Mutating a minibinder against a YdhG-like protein

The target is a YdhG-like domain-containing protein from Campylobacterota.

Target sequence: MQYDLDMKGEFSDIFKKIRDILLSYPEIKELKNAKQTSYSDKYGVIIMMRPKGKHYVLAFGKGYKLADKYPVLGGSGKIVRHLYFKSADEVDEQLIRELIEESFVLGMEAYELKKLRCSLKVNYLKS

Starting binder: MEKETLEFLKQIVDGVKKFPADKEQKYMLKAIYHILKKDLPEMTKEQREEVLEQLKKVVKGRYPEEMKKIEKLLREN

Folding the sequences together gives this model.
Amino acid sequence: MQYDLDMKGEFSDIFKKIRDILLSYPEIKELKNAKQTSYSDKYGVIIMMRPKGKHYVLAFGKGYKLADKYPVLGGSGKIVRHLYFKSADEVDEQLIRELIEESFVLGMEAYELKKLRCSLKVNYLKS
Amino acid sequence: MEKETLEFLKQIVDGVKKFPADKEQKYMLKAIYHILKKDLPEMTKEQREEVLEQLKKVVKGRYPEEMKKIEKLLREN
Repeated sequence: MQYDLDMKGEFSDIFKKIRDILLSYPEIKELKNAKQTSYSDKYGVIIMMRPKGKHYVLAFGKGYKLADKYPVLGGSGKIVRHLYFKSADEVDEQLIRELIEESFVLGMEAYELKKLRCSLKVNYLKS
Repeated sequence: MEKETLEFLKQIVDGVKKFPADKEQKYMLKAIYHILKKDLPEMTKEQREEVLEQLKKVVKGRYPEEMKKIEKLLREN
């Protein structure tokens, strides 16, 4: 599992620091596979972690919806955006917590308020 | 009160009420703000005050920063 490699690898200090922040949220479940360590709330995966080249990567599953507010997020894909780290000193705990919590908000918006979004669209078009 | 407006008010209030008083109500208020800011529906002044009053009843003084943002949005637009 990539988790086992990251716990003992060259990016272990970055992985552990971000992992401690993530697991401070009781809403989050940790999921492991051969590719990456993933973190989900009850609406799905929000964050994934793995090494890439000389960096440790923190990927955001709803990154496209975060990008306008957080221009620091990199990547040009349709959905996923990234943060890249070379050292644990680059981990901004306040920023990471904001991104985690905004990911929770996006899940609630999409899943719990889906009916409201549809209602607003219908009413706007009828007027 | 029109049927469509009543259903809209009910959906907002029920969305917050669904979660007991913990951080999930806070996140739900933030989600409601995001939807309203993007697509603020036409509402009378009376309807806007009714939404605010019902939300205040549900949150019971909790999450004042989130409530202030919704309040400003509904009263200034």

All structures and binding outcomes here are computed predictions, and none comes from an assay.

Step 1. For E24F+Y27V+A31Y, the predicted binding outlook is strongly negative. In the starting binder, E24 forms a salt bridge with target K42, Y27 lies across target E101, F104, V105 and M108, and A31 fits against target M108 and E109. The variant cannot be placed reliably. Shrinking the broad aromatic while crowding the alanine site plausibly spoils the fit, and the mutations are dropped.

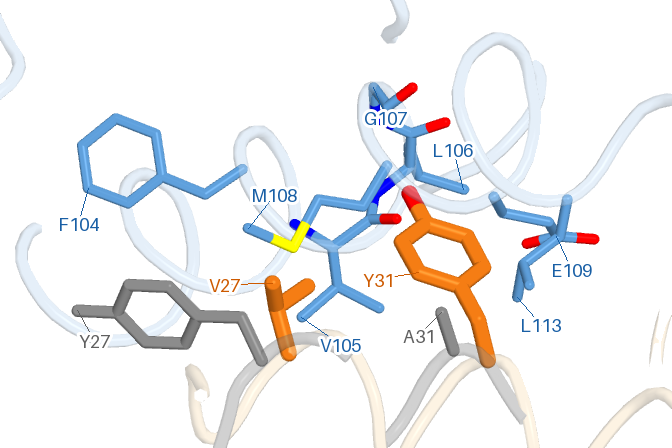
Y27V and A31Y, overlaid on the earlier pose near target F104, V105, M108 and E109, with old side chains gray, new ones orange and target residues blue. Only one of the repeated predictions is pictured each time, with dashes for its possible hydrogen bonds; the text goes by what most predictions agree on, which may be fewer bonds.

Step 2. The expected effect of K18E on affinity is detrimental. Binder K18 makes a salt bridge with target E112, so the swap probably turns attraction into repulsion. No dependable pose emerges, and the lysine stays.

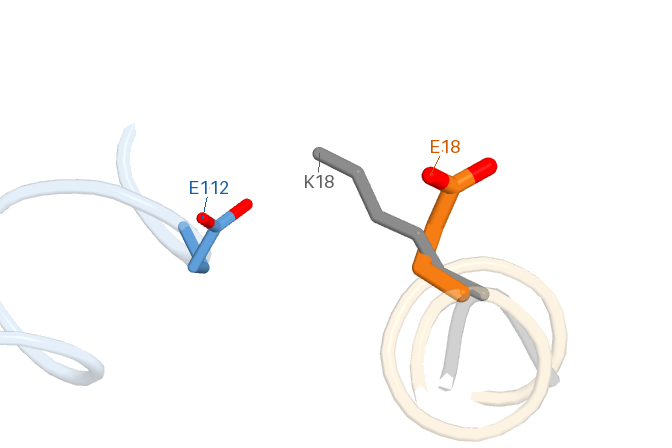
K18E beside target E112.

Step 3. The Q11H+A31Y+P41F variant is predicted to bind far less strongly. Binder Q11 touches target K115 and hydrogen-bonds to the backbone of target L116, while binder P41 only grazes target L120. The variant's placement is uncertain. Y27 is intact this time, so crowding at position 31 is a suspect, though untested alone. We keep the starting design.

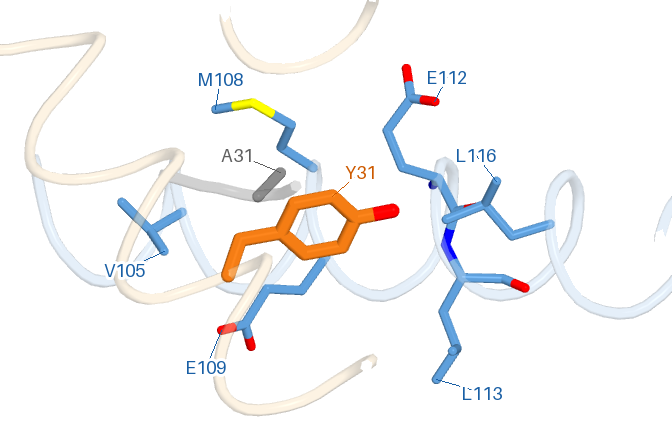
A31Y among target V105, M108, E109 and L113.

Step 4. For E7S+Y27D+A31G, the computed outlook is strongly negative, with no trustworthy pose. Binder E7 has no lasting target contact to lose. Aspartate at 27 would replace a ring on a largely greasy patch with a charge near target E101, and glycine at 31 tends to loosen a helix. Either could hurt, and nothing is kept.

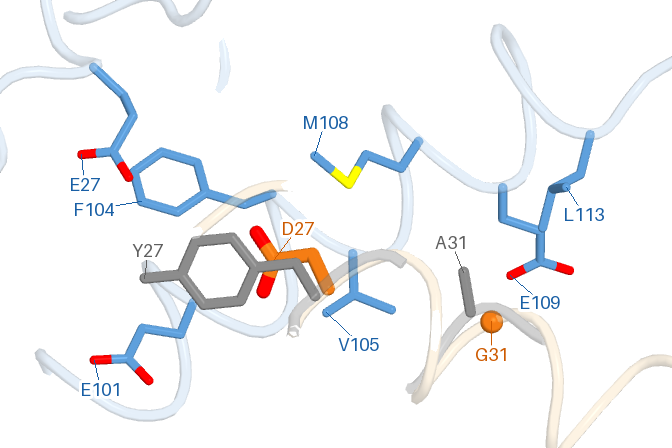
Y27D and A31G, overlaid on the earlier pose near target E101, F104, V105 and M108.

Step 5. The predicted effect of F19H+H34T+I35Y is detrimental. Binder F19, in a loop, covers target M108 and E112; H34 hydrogen-bonds to target E109; and I35 nestles against target E109, L113, L116 and R117. With the new pose unresolved, we cannot tell which change matters, and all are discarded.

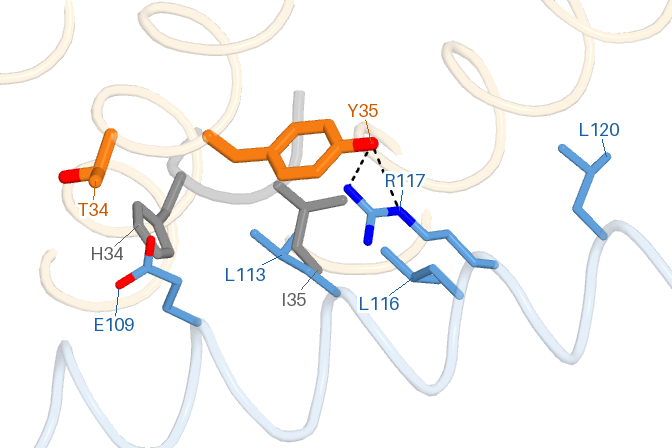
I35Y and H34T near target E109, L113, L116 and R117.

Step 6. The Y27A+A31Y+I32F variant is expected to bind much less strongly and is set aside. It removes the ring at binder position 27 and adds rings at 31 and at 32, where isoleucine touches target L113. No convincing complex forms, suggesting that bulk farther along helix 2 is a poor substitute for Y27.

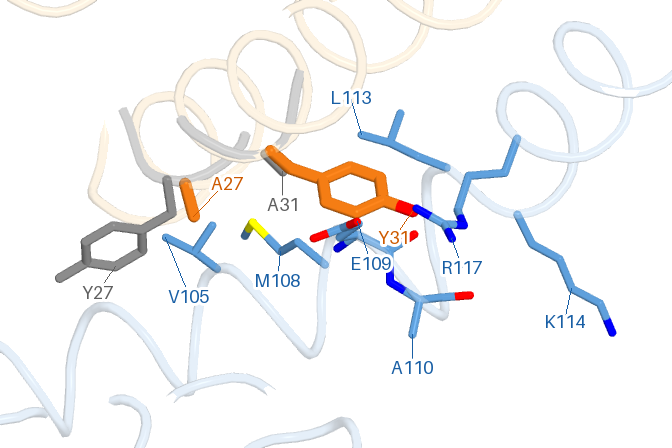
A31Y and Y27A, overlaid on the earlier pose near target V105, M108, E109 and L113.

Step 7. For Y27H+A31H+I35N, the predicted outlook is strongly negative, and the pose is unreliable. These positions line one face of the binder's second helix, meeting target V105, M108 and L113. Making them more polar probably sacrifices hydrophobic burial. The starting design remains the best so far.

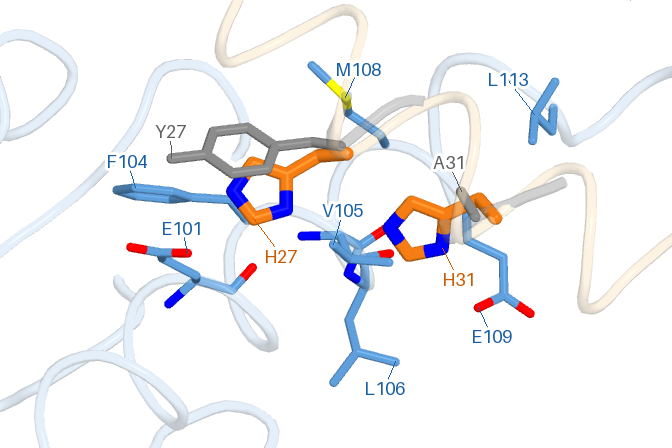
Y27H and A31H, overlaid on the earlier pose near target F104, V105, M108 and E109.

Step 8. The expected effect of I12V+F19Y+A31S is detrimental. Valine trims binder I12, which touches target L116, and the other mutations add hydroxyls beside target M108. Conservative as these look, the binding mode becomes uncertain, perhaps because this surface favors close nonpolar contact. They are not retained.

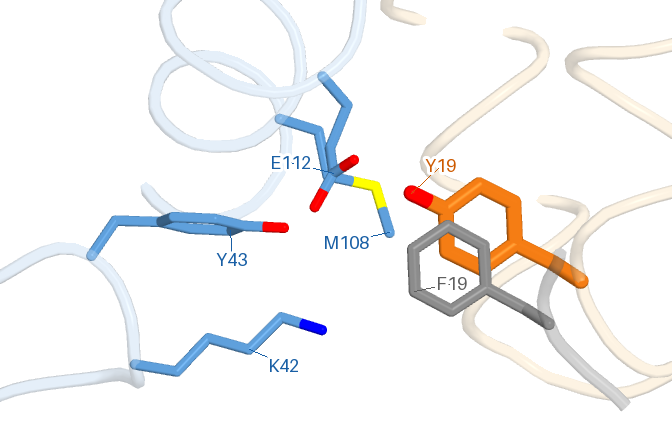
F19Y near target K42, Y43, M108 and E112.

Step 9. The H34N variant is predicted to bind more strongly. Asparagine preserves the hydrogen bond to target E109 and also settles against that residue, although binder I35 loses its contact there. The compact amide may fit the glutamate better than the ring does. This becomes the best design so far.

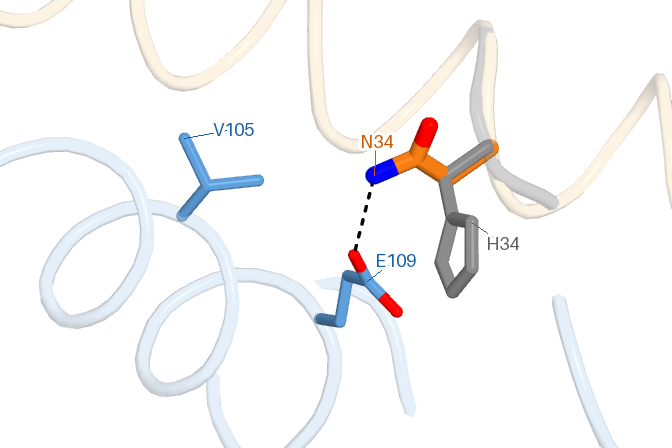
H34N beside target V105 and E109.

Step 10. For K23R, the computed outlook is neutral. The binder's lysine only brushes target Y25, E27 and E101, whereas arginine rests against target P26 and forms a salt bridge with target E27. An ion pair at the rim may gain little in competition with water. We continue with H34N alone.

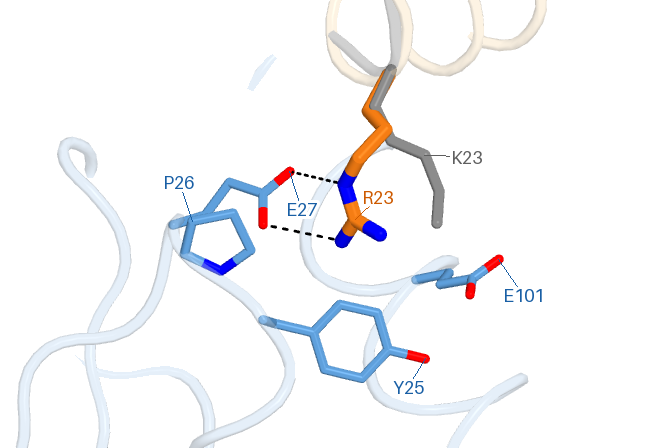
K23R near target Y25, P26, E27 and E101.

Step 11. The predicted effect of E4R+K23L+E42L is detrimental. Binder R4 firms up previously faint contacts with target N123 and K126, binder L42 newly reaches target L120 and Y124, and binder L23 merely skims target E27. These added contacts do not explain the decline, and the variant is dropped.

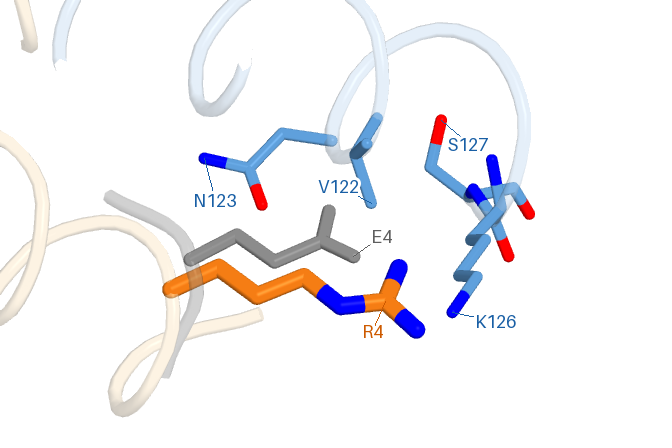
E4R near target V122, N123, K126 and S127.

Step 12. The K23R+E24Q+D39N variant is predicted to bind far more strongly. Binder R23 again pairs with target E27, and Q24 exchanges a contact with target M108 for a hydrogen bond to that same glutamate. Binder position 39, formerly just grazing target L120, now touches target L125 and hydrogen-bonds to the backbone of target K126. Binder I35 gains target E109 and E112, while M28 and I32 lose target L113. K23R alone was neutral, so the gain appears to need one or both of the other mutations. Removing negative charge opposite an acidic target helix is a plausible reason. All three are carried forward.

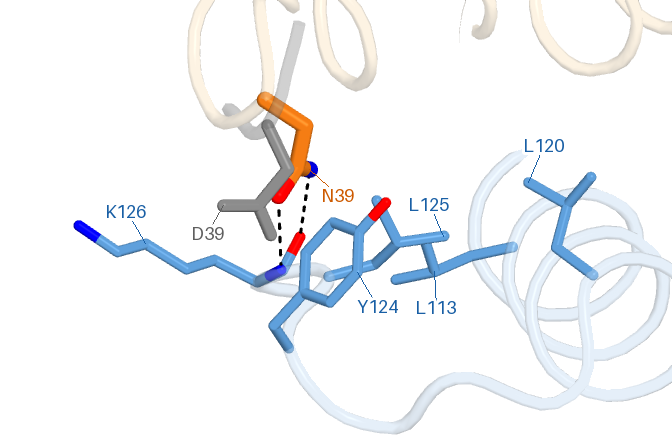
D39N near target L120, Y124, L125 and K126.

Step 13. For F8M+K17P+Q54H, the predicted outlook is positive. The binder shifts, and M8 lies against target K115 and L116, where phenylalanine met L116 and L120. Binder L9 gains target L116 and I12 gains target E112, while Q11 lets go of target L116 and S119. Binder positions 17 and 54 make no persistent contact before or after. Flexible methionine may help helix 1 reseat, but proline could also reshape its end. This is now the best design so far.

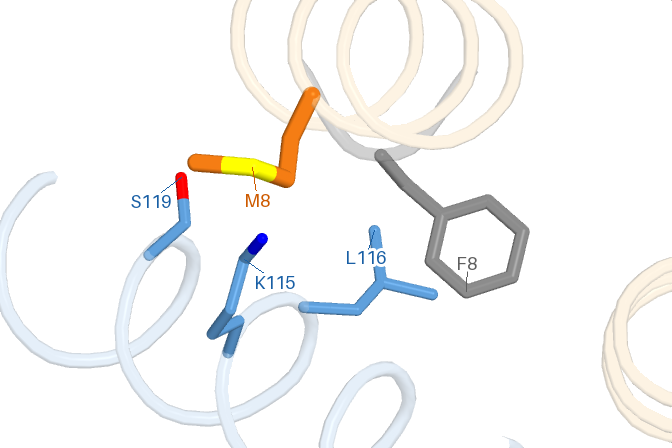
F8M near target K115, L116 and S119, with the old binder overlaid on the new pose.

Step 14. No effect on affinity is expected from E4R+F19H+N39E. Binder R4 hydrogen-bonds to target N123. Position 39, only loosely engaged since the shift, now touches target L116 and forms a salt bridge with target R117. However, binder H19 scarcely reaches target M108, which phenylalanine covered, and L9 loses target L116. Polar gains may offset nonpolar losses, and the step 13 design stays.

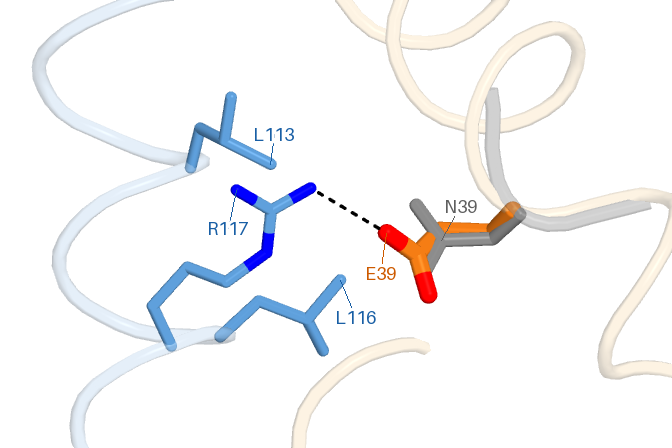
N39E near target L113, L116 and R117.

Step 15. The M8N+L9N+K38H variant is expected to bind far less strongly. Binder M8 and L9 had shared target L116, and K38 had a salt bridge with target E109. In the altered pose, the asparagines meet target Q36 and V45, H38 hydrogen-bonds to the backbone of target S127, and binder M28 leaves target M108. Losing hydrophobic and electrostatic anchors together likely dislodges the binder. The mutations are rejected.

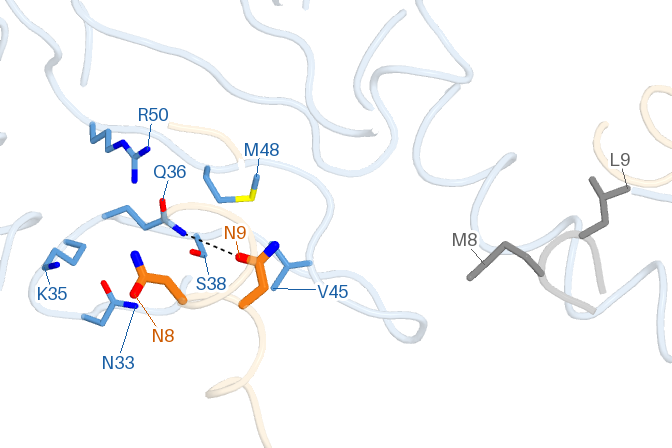
M8N and L9N near target K35, Q36 and V45, with the old binder overlaid on the new pose.

Step 16. For I35N, the predicted outlook is negative. The binder's isoleucine spans target E109, E112 and L113, whereas asparagine retains only L113. Small adjustments elsewhere, including a hydrogen bond from binder T5 to target S119, do not compensate. This isolated change suggests the site prefers a branched nonpolar side chain, and I35 stays.

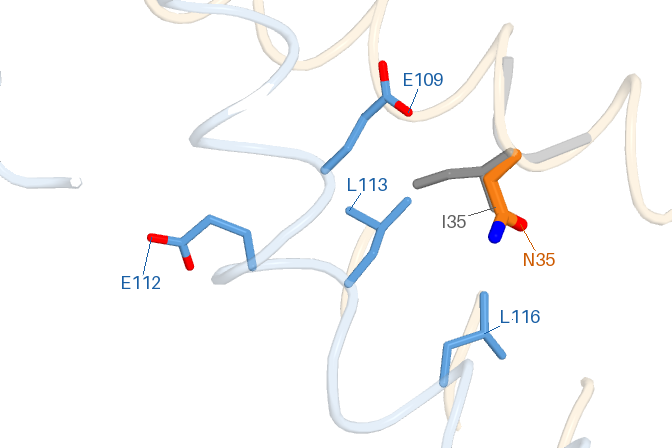
I35N among target E109, E112, L113 and L116.

The best design overall comes from step 13 and carries F8M+K17P+K23R+E24Q+H34N+D39N+Q54H. Its interface is modelled with confidence, and it is predicted to bind far more strongly than the starting binder.

Final binder: MEKETLEMLKQIVDGVPKFPADRQQKYMLKAIYNILKKNLPEMTKEQREEVLEHLKKVVKGRYPEEMKKIEKLLREN

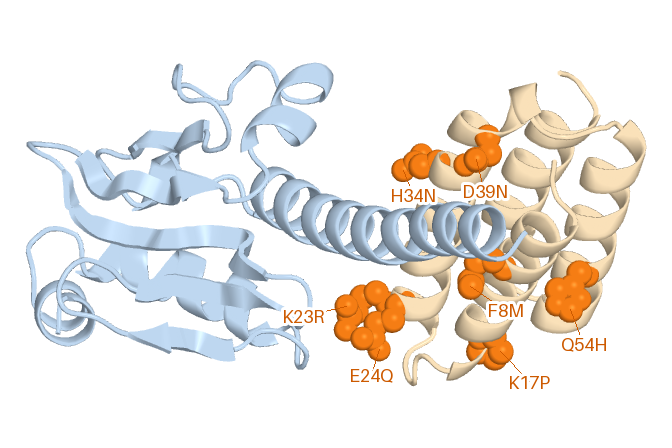
The final complex, with the target pale blue, the binder pale orange and the mutated side chains as orange spheres.

The predictions favor a binder that covers the target's helical face from E101 to L116 with nonpolar side chains. On binder helix 2, that means a broad aromatic at 27 over target F104, V105 and M108, methionine at 28, a small alanine at 31 and isoleucine at 35 against target L113. Binder M8, L9 and I12 gather around target L116, and F19 adds cover for target M108. Of these preferences, only I35 was tested alone.

Around that core, the models favor polar partners for the target's glutamates: binder N34 and K38 for E109, and R23, introduced along with neutral amides at 24 and 39, for E27. They argue against an acid at binder position 18, polar replacements in the hydrophobic core, and trading Y27 for bulk at 31. Extra contacts at the rim do not by themselves improve predicted binding.